The target, N-acetylmuramoyl-L-alanine amidase from a Clostridiales bacterium: MVKVFLNPSNQDYNDYVGGGNEEEYMNLIVDAMIPYLRASGIQFERSSPWESLTEVIERTNEEPFDYVLSLQSASAPPDLAEMLRGPEVYFYAFSHRGRAAAQLVESNLKAIYPQPNLVSSIPNKTSRILRDAPRPSVLVNVGYHDNATDAQWIRENIDTIARQLVLSISEYLGTPFVDIGETDLFGRRSLNKMGVL

The starting antibody Fv: VH: QVQLQESGPGLVKPSETLSLTCTVSGYDIRLASSLNWIRQPFGKGLEWMGYIYSAELSNFNPSLKNRVTISRDTSKNQFSLKLSSVTAADTAVYYCARIWKRKDRDYWGQGTTVTVSS VL: DIQMTQSPSSLSASVGDRVTITCRASQDISKKLNWYQQKPGKAPKLLIYYTSNLGSGVPSRFSGSGSGTDYTFTISSLQPEDIATYFCQQDYSLPFTFGGGTKLEIK

Structure prediction before any mutation:
Amino acid sequence: MVKVFLNPSNQDYNDYVGGGNEEEYMNLIVDAMIPYLRASGIQFERSSPWESLTEVIERTNEEPFDYVLSLQSASAPPDLAEMLRGPEVYFYAFSHRGRAAAQLVESNLKAIYPQPNLVSSIPNKTSRILRDAPRPSVLVNVGYHDNATDAQWIRENIDTIARQLVLSISEYLGTPFVDIGETDLFGRRSLNKMGVL
Amino acid sequence: QVQLQESGPGLVKPSETLSLTCTVSGYDIRLASSLNWIRQPFGKGLEWMGYIYSAELSNFNPSLKNRVTISRDTSKNQFSLKLSSVTAADTAVYYCARIWKRKDRDYWGQGTTVTVSS
Amino acid sequence: DIQMTQSPSSLSASVGDRVTITCRASQDISKKLNWYQQKPGKAPKLLIYYTSNLGSGVPSRFSGSGSGTDYTFTISSLQPEDIATYFCQQDYSLPFTFGGGTKLEIK
């Protein structure tokens, strides 16, 4: 039985163009991942919003997690404000397992992002959650919250992003992915937009 | 403007379950933020009881010995407290609150008094 | 659990006075210390977060400082509307815990 650790951003001061913030949208994505994870037979734990990065890292090392996924969004440097867009998938530069996991996430996000050439996987040497957590560890920048196109794409595609992230985890772990679709108002799975309920 | 309002019975018998509901307006509770219950016994300080943060992420004060359940009804934009096996020591003013980590502003209900007596 | 020891438990002061309230945590809380004001019959209101940041709409006469285990709340010039009970609260670790409160009265 495989077990993963989910670490959505708890940054509630990084506002999105058009409303909402980083914490809200990253946690909505993880909430949407849970039904897919359960249907696919993947056990999980999830970071608490009051845990520090140090506490999260300690938890990832207290038992044998098979995959660590962190979710965030970003903003451009001030001189490039609103000019950058597209998902970025970070892995620890010296981790072969991290690279392989990140490339699967990149591929599956390219399948849903409007401009696939703007989706990338990027080695990183400094992020503590990539360096110090069990391998593989992947940090996904889902998009740029200071870019209006990305902010709207994220807001409109919560379930679709969640689906692709669980698909990527299943492919890396070699476990079956069960596609359950979105839940309708009566508890049955259907395609549905965020905010309808 | 975000507003929270507690509702529920003001009198509960010992050994029964205290049940309160917080109705939220001006904010969609599906969006992650901590939705808390805090109580204040008469003449005493504040005690954090727990929060619900998302559909399946909640944390409770260990001092309450697993007697606490917090749940959401997103269709009514409400979240609820259940406290089982109450005693006179559970008599207090109960507050619901939406609390942010950056803390520039919290939103609290006005509070509701619950008395536990035979 | 992190215990928050607040002093004094009550305080009487005149309009215009400088008021100081202290709060000691049972361990280092890395400045994750908040101050709340509670007026009679009302819910608590956040005044100060992360040791020294003013909450939204809070007058500049309120301030906070400290580090490690020792924290201080100050009203630089007491106003009549500042009659309340003041609580410190840590959000460094769960469970969140509050100080016992300081009841402030005007002479």

The site combined acidic target residues (Asp12 in a loop, Glu23 and Glu24 on a helix) with a loop carrying Pro49 and Trp50. Heavy CDR-H3 reached Asp12 and Glu23, CDR-H2 spanned from Glu23 to Arg38 and Trp50, and light CDR-L3 rested against Trp50. Numbering is sequential along each chain. All structures and binding effects here are computed predictions, and none was measured. Each trial modified the baseline, meaning the best design so far.

Trial 1, heavy Ala55→Ile + heavy Trp100→Arg + light Lys32→Asn + light Phe96→Pro, was flagged for a large predicted affinity loss. In the baseline, heavy Trp100 lay against target Asp12 and light Phe96 against target Trp50, while the other two positions made little or no contact. The variant could not be placed reliably on the target. Losing two aromatic contacts was a plausible cause, but no single change could be blamed.

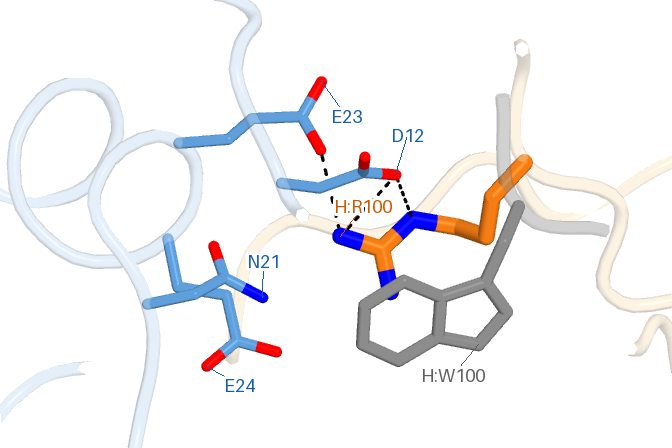
Heavy Trp100→Arg, with the old side chain gray, the new one orange, and target Asp12, Asn21, Glu23 and Glu24 blue. In every panel, a dashed line is a polar contact in that particular model; the text goes by what most predictions agree on, which may be fewer bonds.

Trial 2 made heavy Ser54→Tyr + heavy Lys101→Arg, and predicted affinity went down. Heavy Ser54 had hydrogen-bonded to target Arg46. Heavy Lys101 had formed a salt bridge with target Glu23, bonded to the Asn10 backbone and lain along Pro49 and Trp50. No dependable complex emerged, though arginine's broader tip may have fitted that crowded spot poorly.

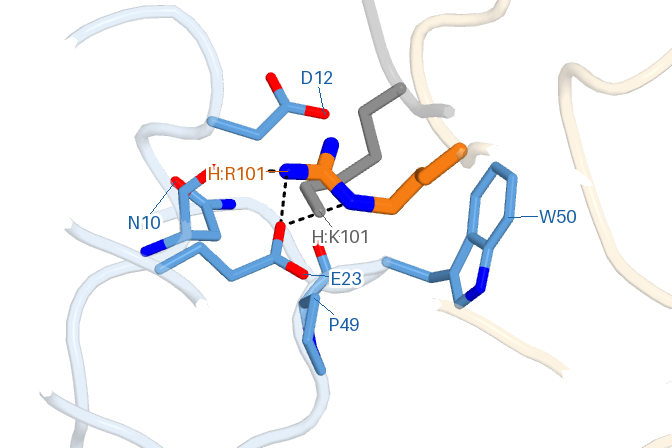
Heavy Lys101→Arg among target Asn10, Asp12, Glu23, Pro49 and Trp50.

Under trial 3, heavy Ser54→Tyr + heavy Ala55→Val + light Lys32→Arg + light Leu94→Gly, binding was predicted to be favoured. Heavy Tyr54 gave up serine's bond to target Arg46, hydrogen-bonded to Glu23 and packed against Asn27 and Pro49. Where alanine had only grazed target Asp31, heavy Val55 contacted Asp31 and Ile34, and its backbone bonded to Asp31 and Arg46. Light Arg32 just brushed target Trp50, and light Gly94 lost a marginal contact with target Ser48.

Neighbours shifted too: heavy Leu57 gained packing against target Ser48, while heavy Tyr51 lost its bond to it. The CDR-H2 pair looked the likelier source of the gain, but was not tested apart. All four changes entered the baseline.

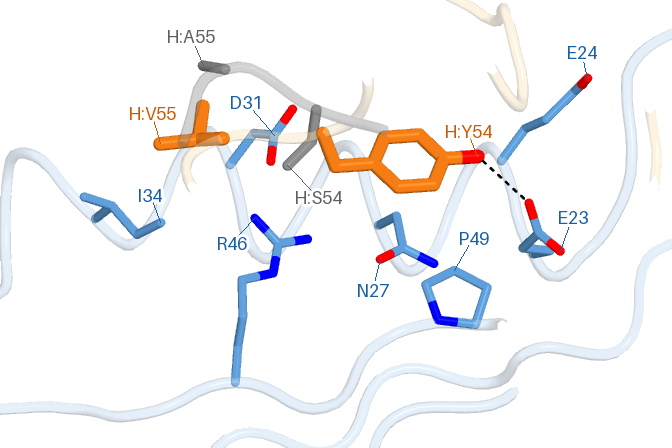
Heavy Ser54→Tyr + heavy Ala55→Val beside target Glu23, Asn27, Asp31, Ile34, Arg46 and Pro49.

Trial 4, heavy Leu57→Gln + light Phe96→Val, drew a flag for a large loss in modelled affinity. Heavy Leu57 had rested on target Arg46 and Ser48, and light Phe96 on target Trp50. The variant found no convincing position. A polar replacement at one spot and a smaller one at the other may have thinned the nonpolar packing.

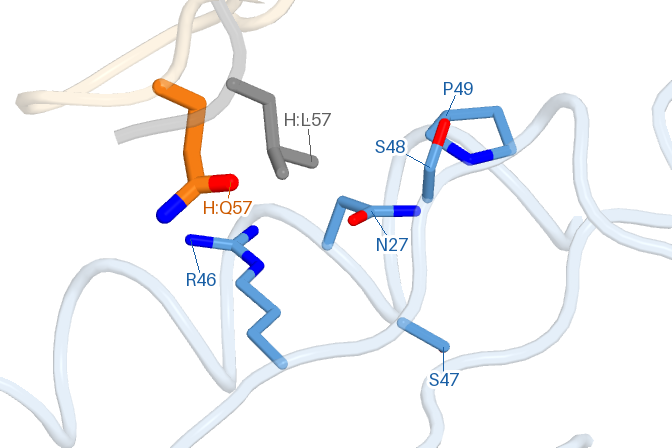
Heavy Leu57→Gln near target Arg46, Ser47, Ser48 and Pro49.

Trial 5 introduced heavy Leu31→Gln + heavy Ser33→Thr, and computed affinity fell sharply. Heavy Leu31 had covered target Glu24 and Tyr25, while heavy Ser33 scarcely reached Glu24. The new contacts were too uncertain to read. Glutamine may have covered the helix less well, or threonine's extra methyl may have crowded it.

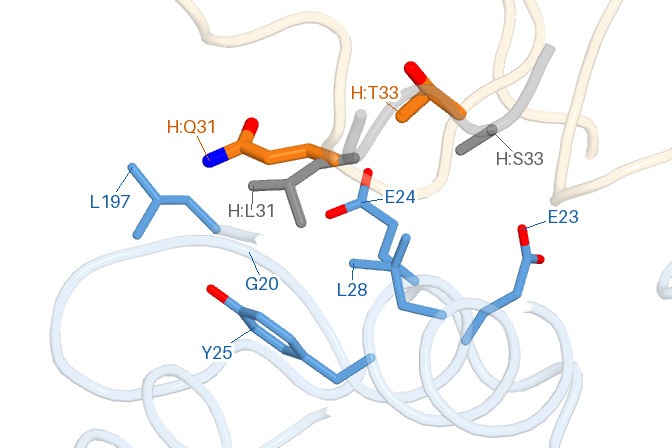
Heavy Leu31→Gln + heavy Ser33→Thr, overlaid on the baseline pose, near target Glu23, Glu24, Tyr25 and Leu28.

With heavy Arg102→Asn in trial 6, binding was predicted to be essentially unaffected. Arginine had contacted target Asp12 and Tyr13 and formed a salt bridge with Asp15. Asparagine retained only packing and a hydrogen bond with Asp12, suggesting that the longer reach was dispensable here. The baseline kept arginine.

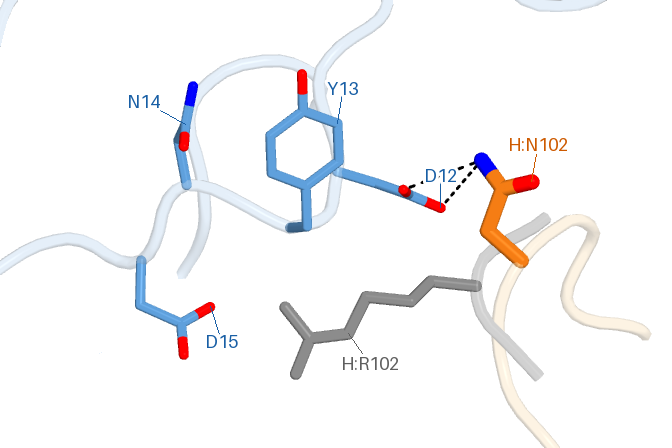
Heavy Arg102→Asn beside target Asp12, Tyr13, Asn14 and Asp15.

Trial 7, heavy Val55→Glu, was flagged for a steep drop in expected affinity. Valine had sat against target Asp31 and Ile34, and the variant had no trustworthy placement. A carboxylate there would probably be repelled by the aspartate and poorly accommodated by the isoleucine.

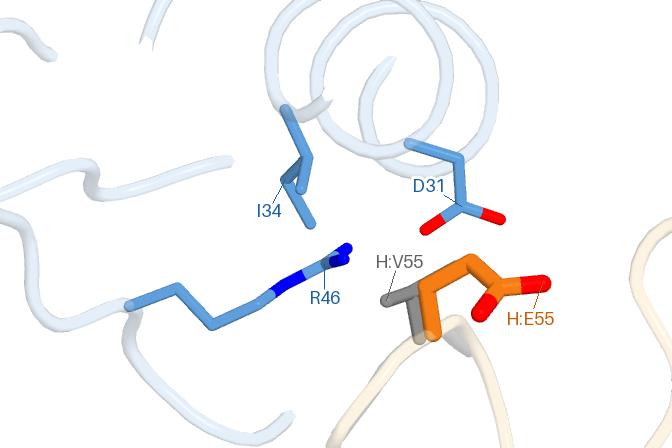
Heavy Val55→Glu with target Asp31, Ile34 and Arg46.

Trial 8 paired heavy Leu31→Phe + heavy Val55→Ile, and predicted affinity went far down. The old side chains had packed against target Glu24 and Tyr25, and Asp31 and Ile34, respectively. Both replacements were hydrophobic but larger, and no reliable complex resulted. Crowding was plausible at either position. Heavy Ile55 had also appeared in trial 1, but neither trial isolated it.

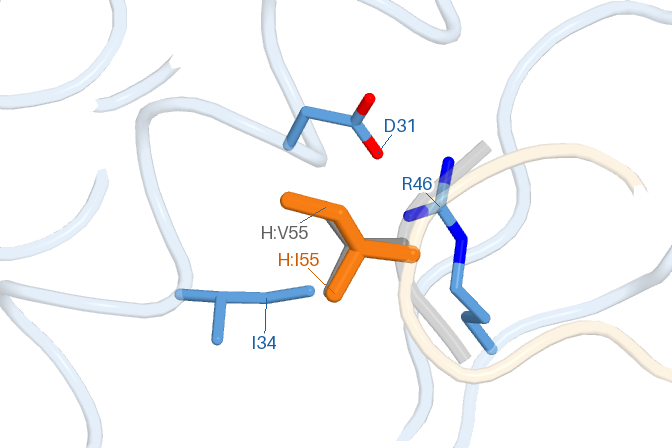
Heavy Val55→Ile with target Asp31, Ile34 and Arg46.

Under trial 9, heavy Lys103→Arg + light Pro95→Ser, the modelled interaction was favoured. Neither position touched the target consistently before or after, so the contacts did not explain the gain. Both changes were carried forward.

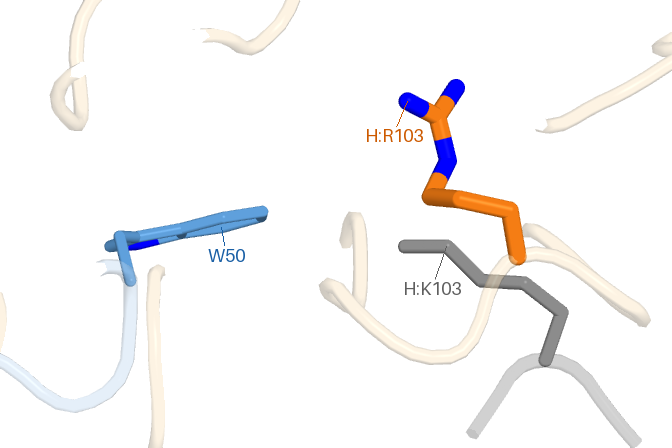
Heavy Lys103→Arg, shown with target Trp50.

Trial 10, light Asp91→His, was flagged for a predicted affinity gain. Both residues packed against target Trp50, but an imidazole ring probably suited the indole better than a carboxylate did, and it removed a negative charge facing an acidic target. Elsewhere, heavy Arg103 gained a salt bridge with target Asp15 and a bond to the Asp12 backbone, and the backbone of heavy Lys101 bonded to target Asp12. Part of the benefit may therefore have been indirect. Light His91 joined the baseline.

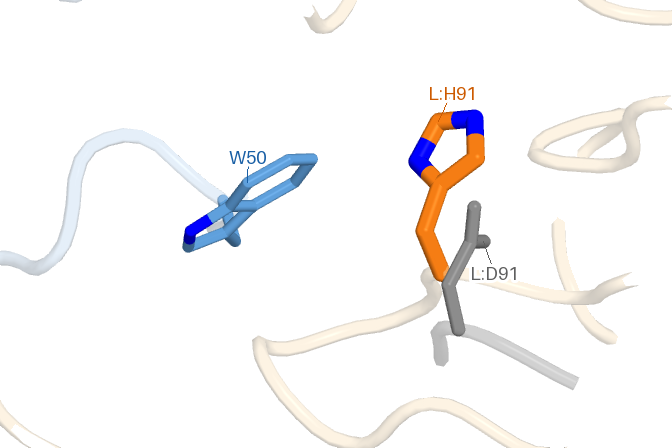
Light Asp91→His beside target Trp50.

Trial 11 tested heavy Lys101→Arg alone, and computed affinity went down. Lysine had bridged to target Asp12 and Glu23, bonded to the Asn10 backbone and packed along Pro49 and Trp50. Arginine kept only the Trp50 contact. Light His91 and Phe96 also came off target Trp50, and light Tyr92 lost its packing against target Glu55. As trial 2 had hinted, this position seemed to need lysine's shape as well as its charge.

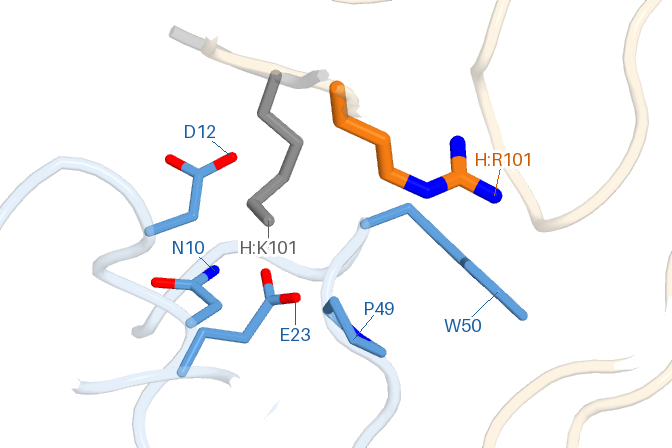
Heavy Lys101→Arg with target Asn10, Asp12, Glu23, Pro49 and Trp50.

With heavy Tyr54→Phe in trial 12, binding was predicted to be disfavoured. The ring still met target Asn27 and Pro49 and now reached Leu28 and Asp31, but it lost both its packing and its hydrogen bond with Glu23. The hydroxyl probably anchored the ring toward that carboxylate.

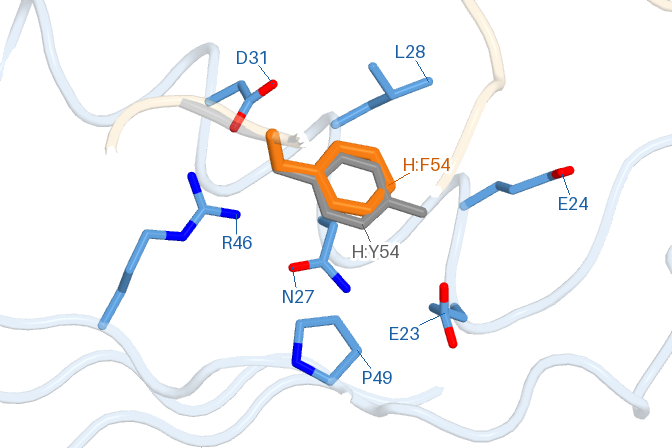
Heavy Tyr54→Phe among target Glu23, Asn27, Leu28, Asp31 and Pro49.

Trial 13, heavy Tyr27→Arg, drew a flag for lower expected affinity. In CDR-H1, a hydrogen bond to target Glu24 became a salt bridge, and heavy Tyr53 gained a bond to target Glu23. These contacts did not account for the loss, although the tyrosine ring may have helped shape its own loop.

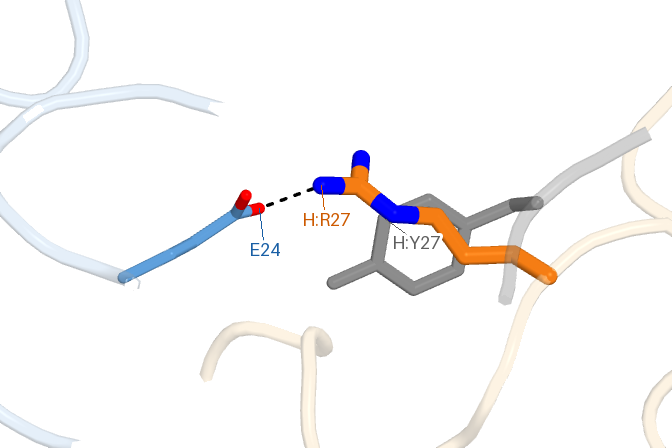
Heavy Tyr27→Arg next to target Glu24.

Trial 14 combined heavy Tyr53→Ile + heavy Val55→Met, and modelled affinity declined. Heavy Ile53 held on to target Pro49 but lost Trp50. Heavy Met55 still touched target Asp31 and Ile34, without the backbone bonds to Asp31 and Arg46. CDR-H1 picked up contacts, but heavy Tyr54 lost its packing against target Glu23, heavy Leu57 left target Ser48, and heavy Lys101 lost its bond to target Asn10. Together, the changes appeared to unseat CDR-H2.

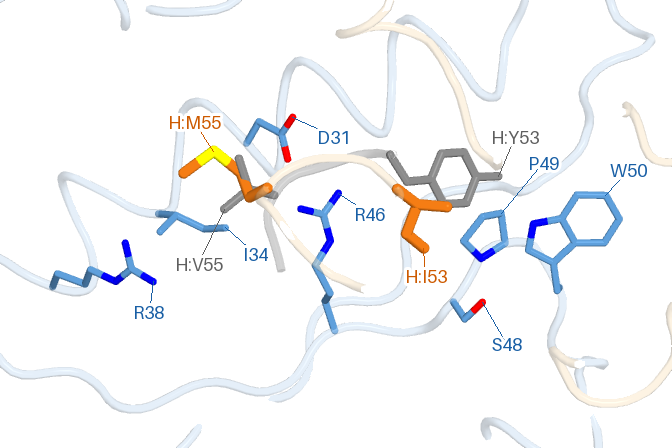
Heavy Tyr53→Ile + heavy Val55→Met near target Asp31, Ile34, Arg46, Pro49 and Trp50.

The best design overall was the one from trial 10: VH: QVQLQESGPGLVKPSETLSLTCTVSGYDIRLASSLNWIRQPFGKGLEWMGYIYYVELSNFNPSLKNRVTISRDTSKNQFSLKLSSVTAADTAVYYCARIWKRRDRDYWGQGTTVTVSS VL: DIQMTQSPSSLSASVGDRVTITCRASQDISKRLNWYQQKPGKAPKLLIYYTSNLGSGVPSRFSGSGSGTDYTFTISSLQPEDIATYFCQQHYSGSFTFGGGTKLEIK

It carried heavy Ser54→Tyr + Ala55→Val + Lys103→Arg and light Lys32→Arg + Asp91→His + Leu94→Gly + Pro95→Ser. It was predicted to bind far better than the start, with moderate confidence in the modelled interface.

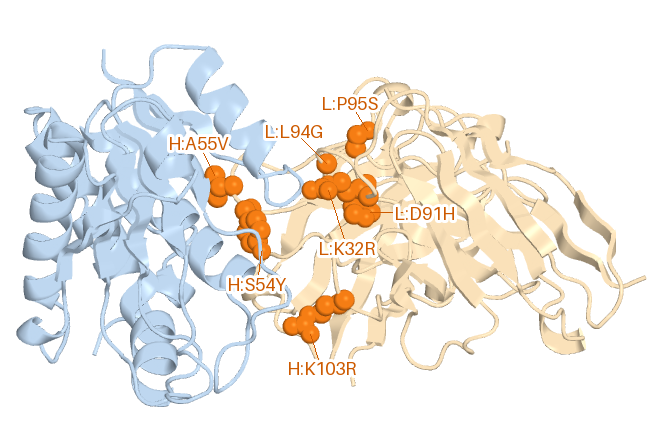
The whole final complex, with the target pale blue, the binder pale orange and side chains that differ from the start as orange spheres.

For this target, the predictions favoured a lysine at heavy 101 between target Asp12 and Glu23, a tyrosine at heavy 54 offering its hydroxyl to Glu23, and a compact valine at heavy 55 against target Asp31 and Ile34. They also favoured rings around target Trp50, supplied by heavy Tyr53, light His91 and light Phe96, and a tyrosine at heavy 27 by target Glu24. Heavy Leu31 and Leu57 added nonpolar packing and heavy Arg103 reached target Asp15, while heavy 102 tolerated asparagine.

The clearest things to avoid were glutamate at heavy 55, phenylalanine at heavy 54, and arginine at heavy 101 or 27, despite the acidic site. Larger residues at heavy 55, replacing either leucine, and removing the rings at heavy 53, heavy 100 or light 96 also looked unfavourable, though only on the evidence of combined changes.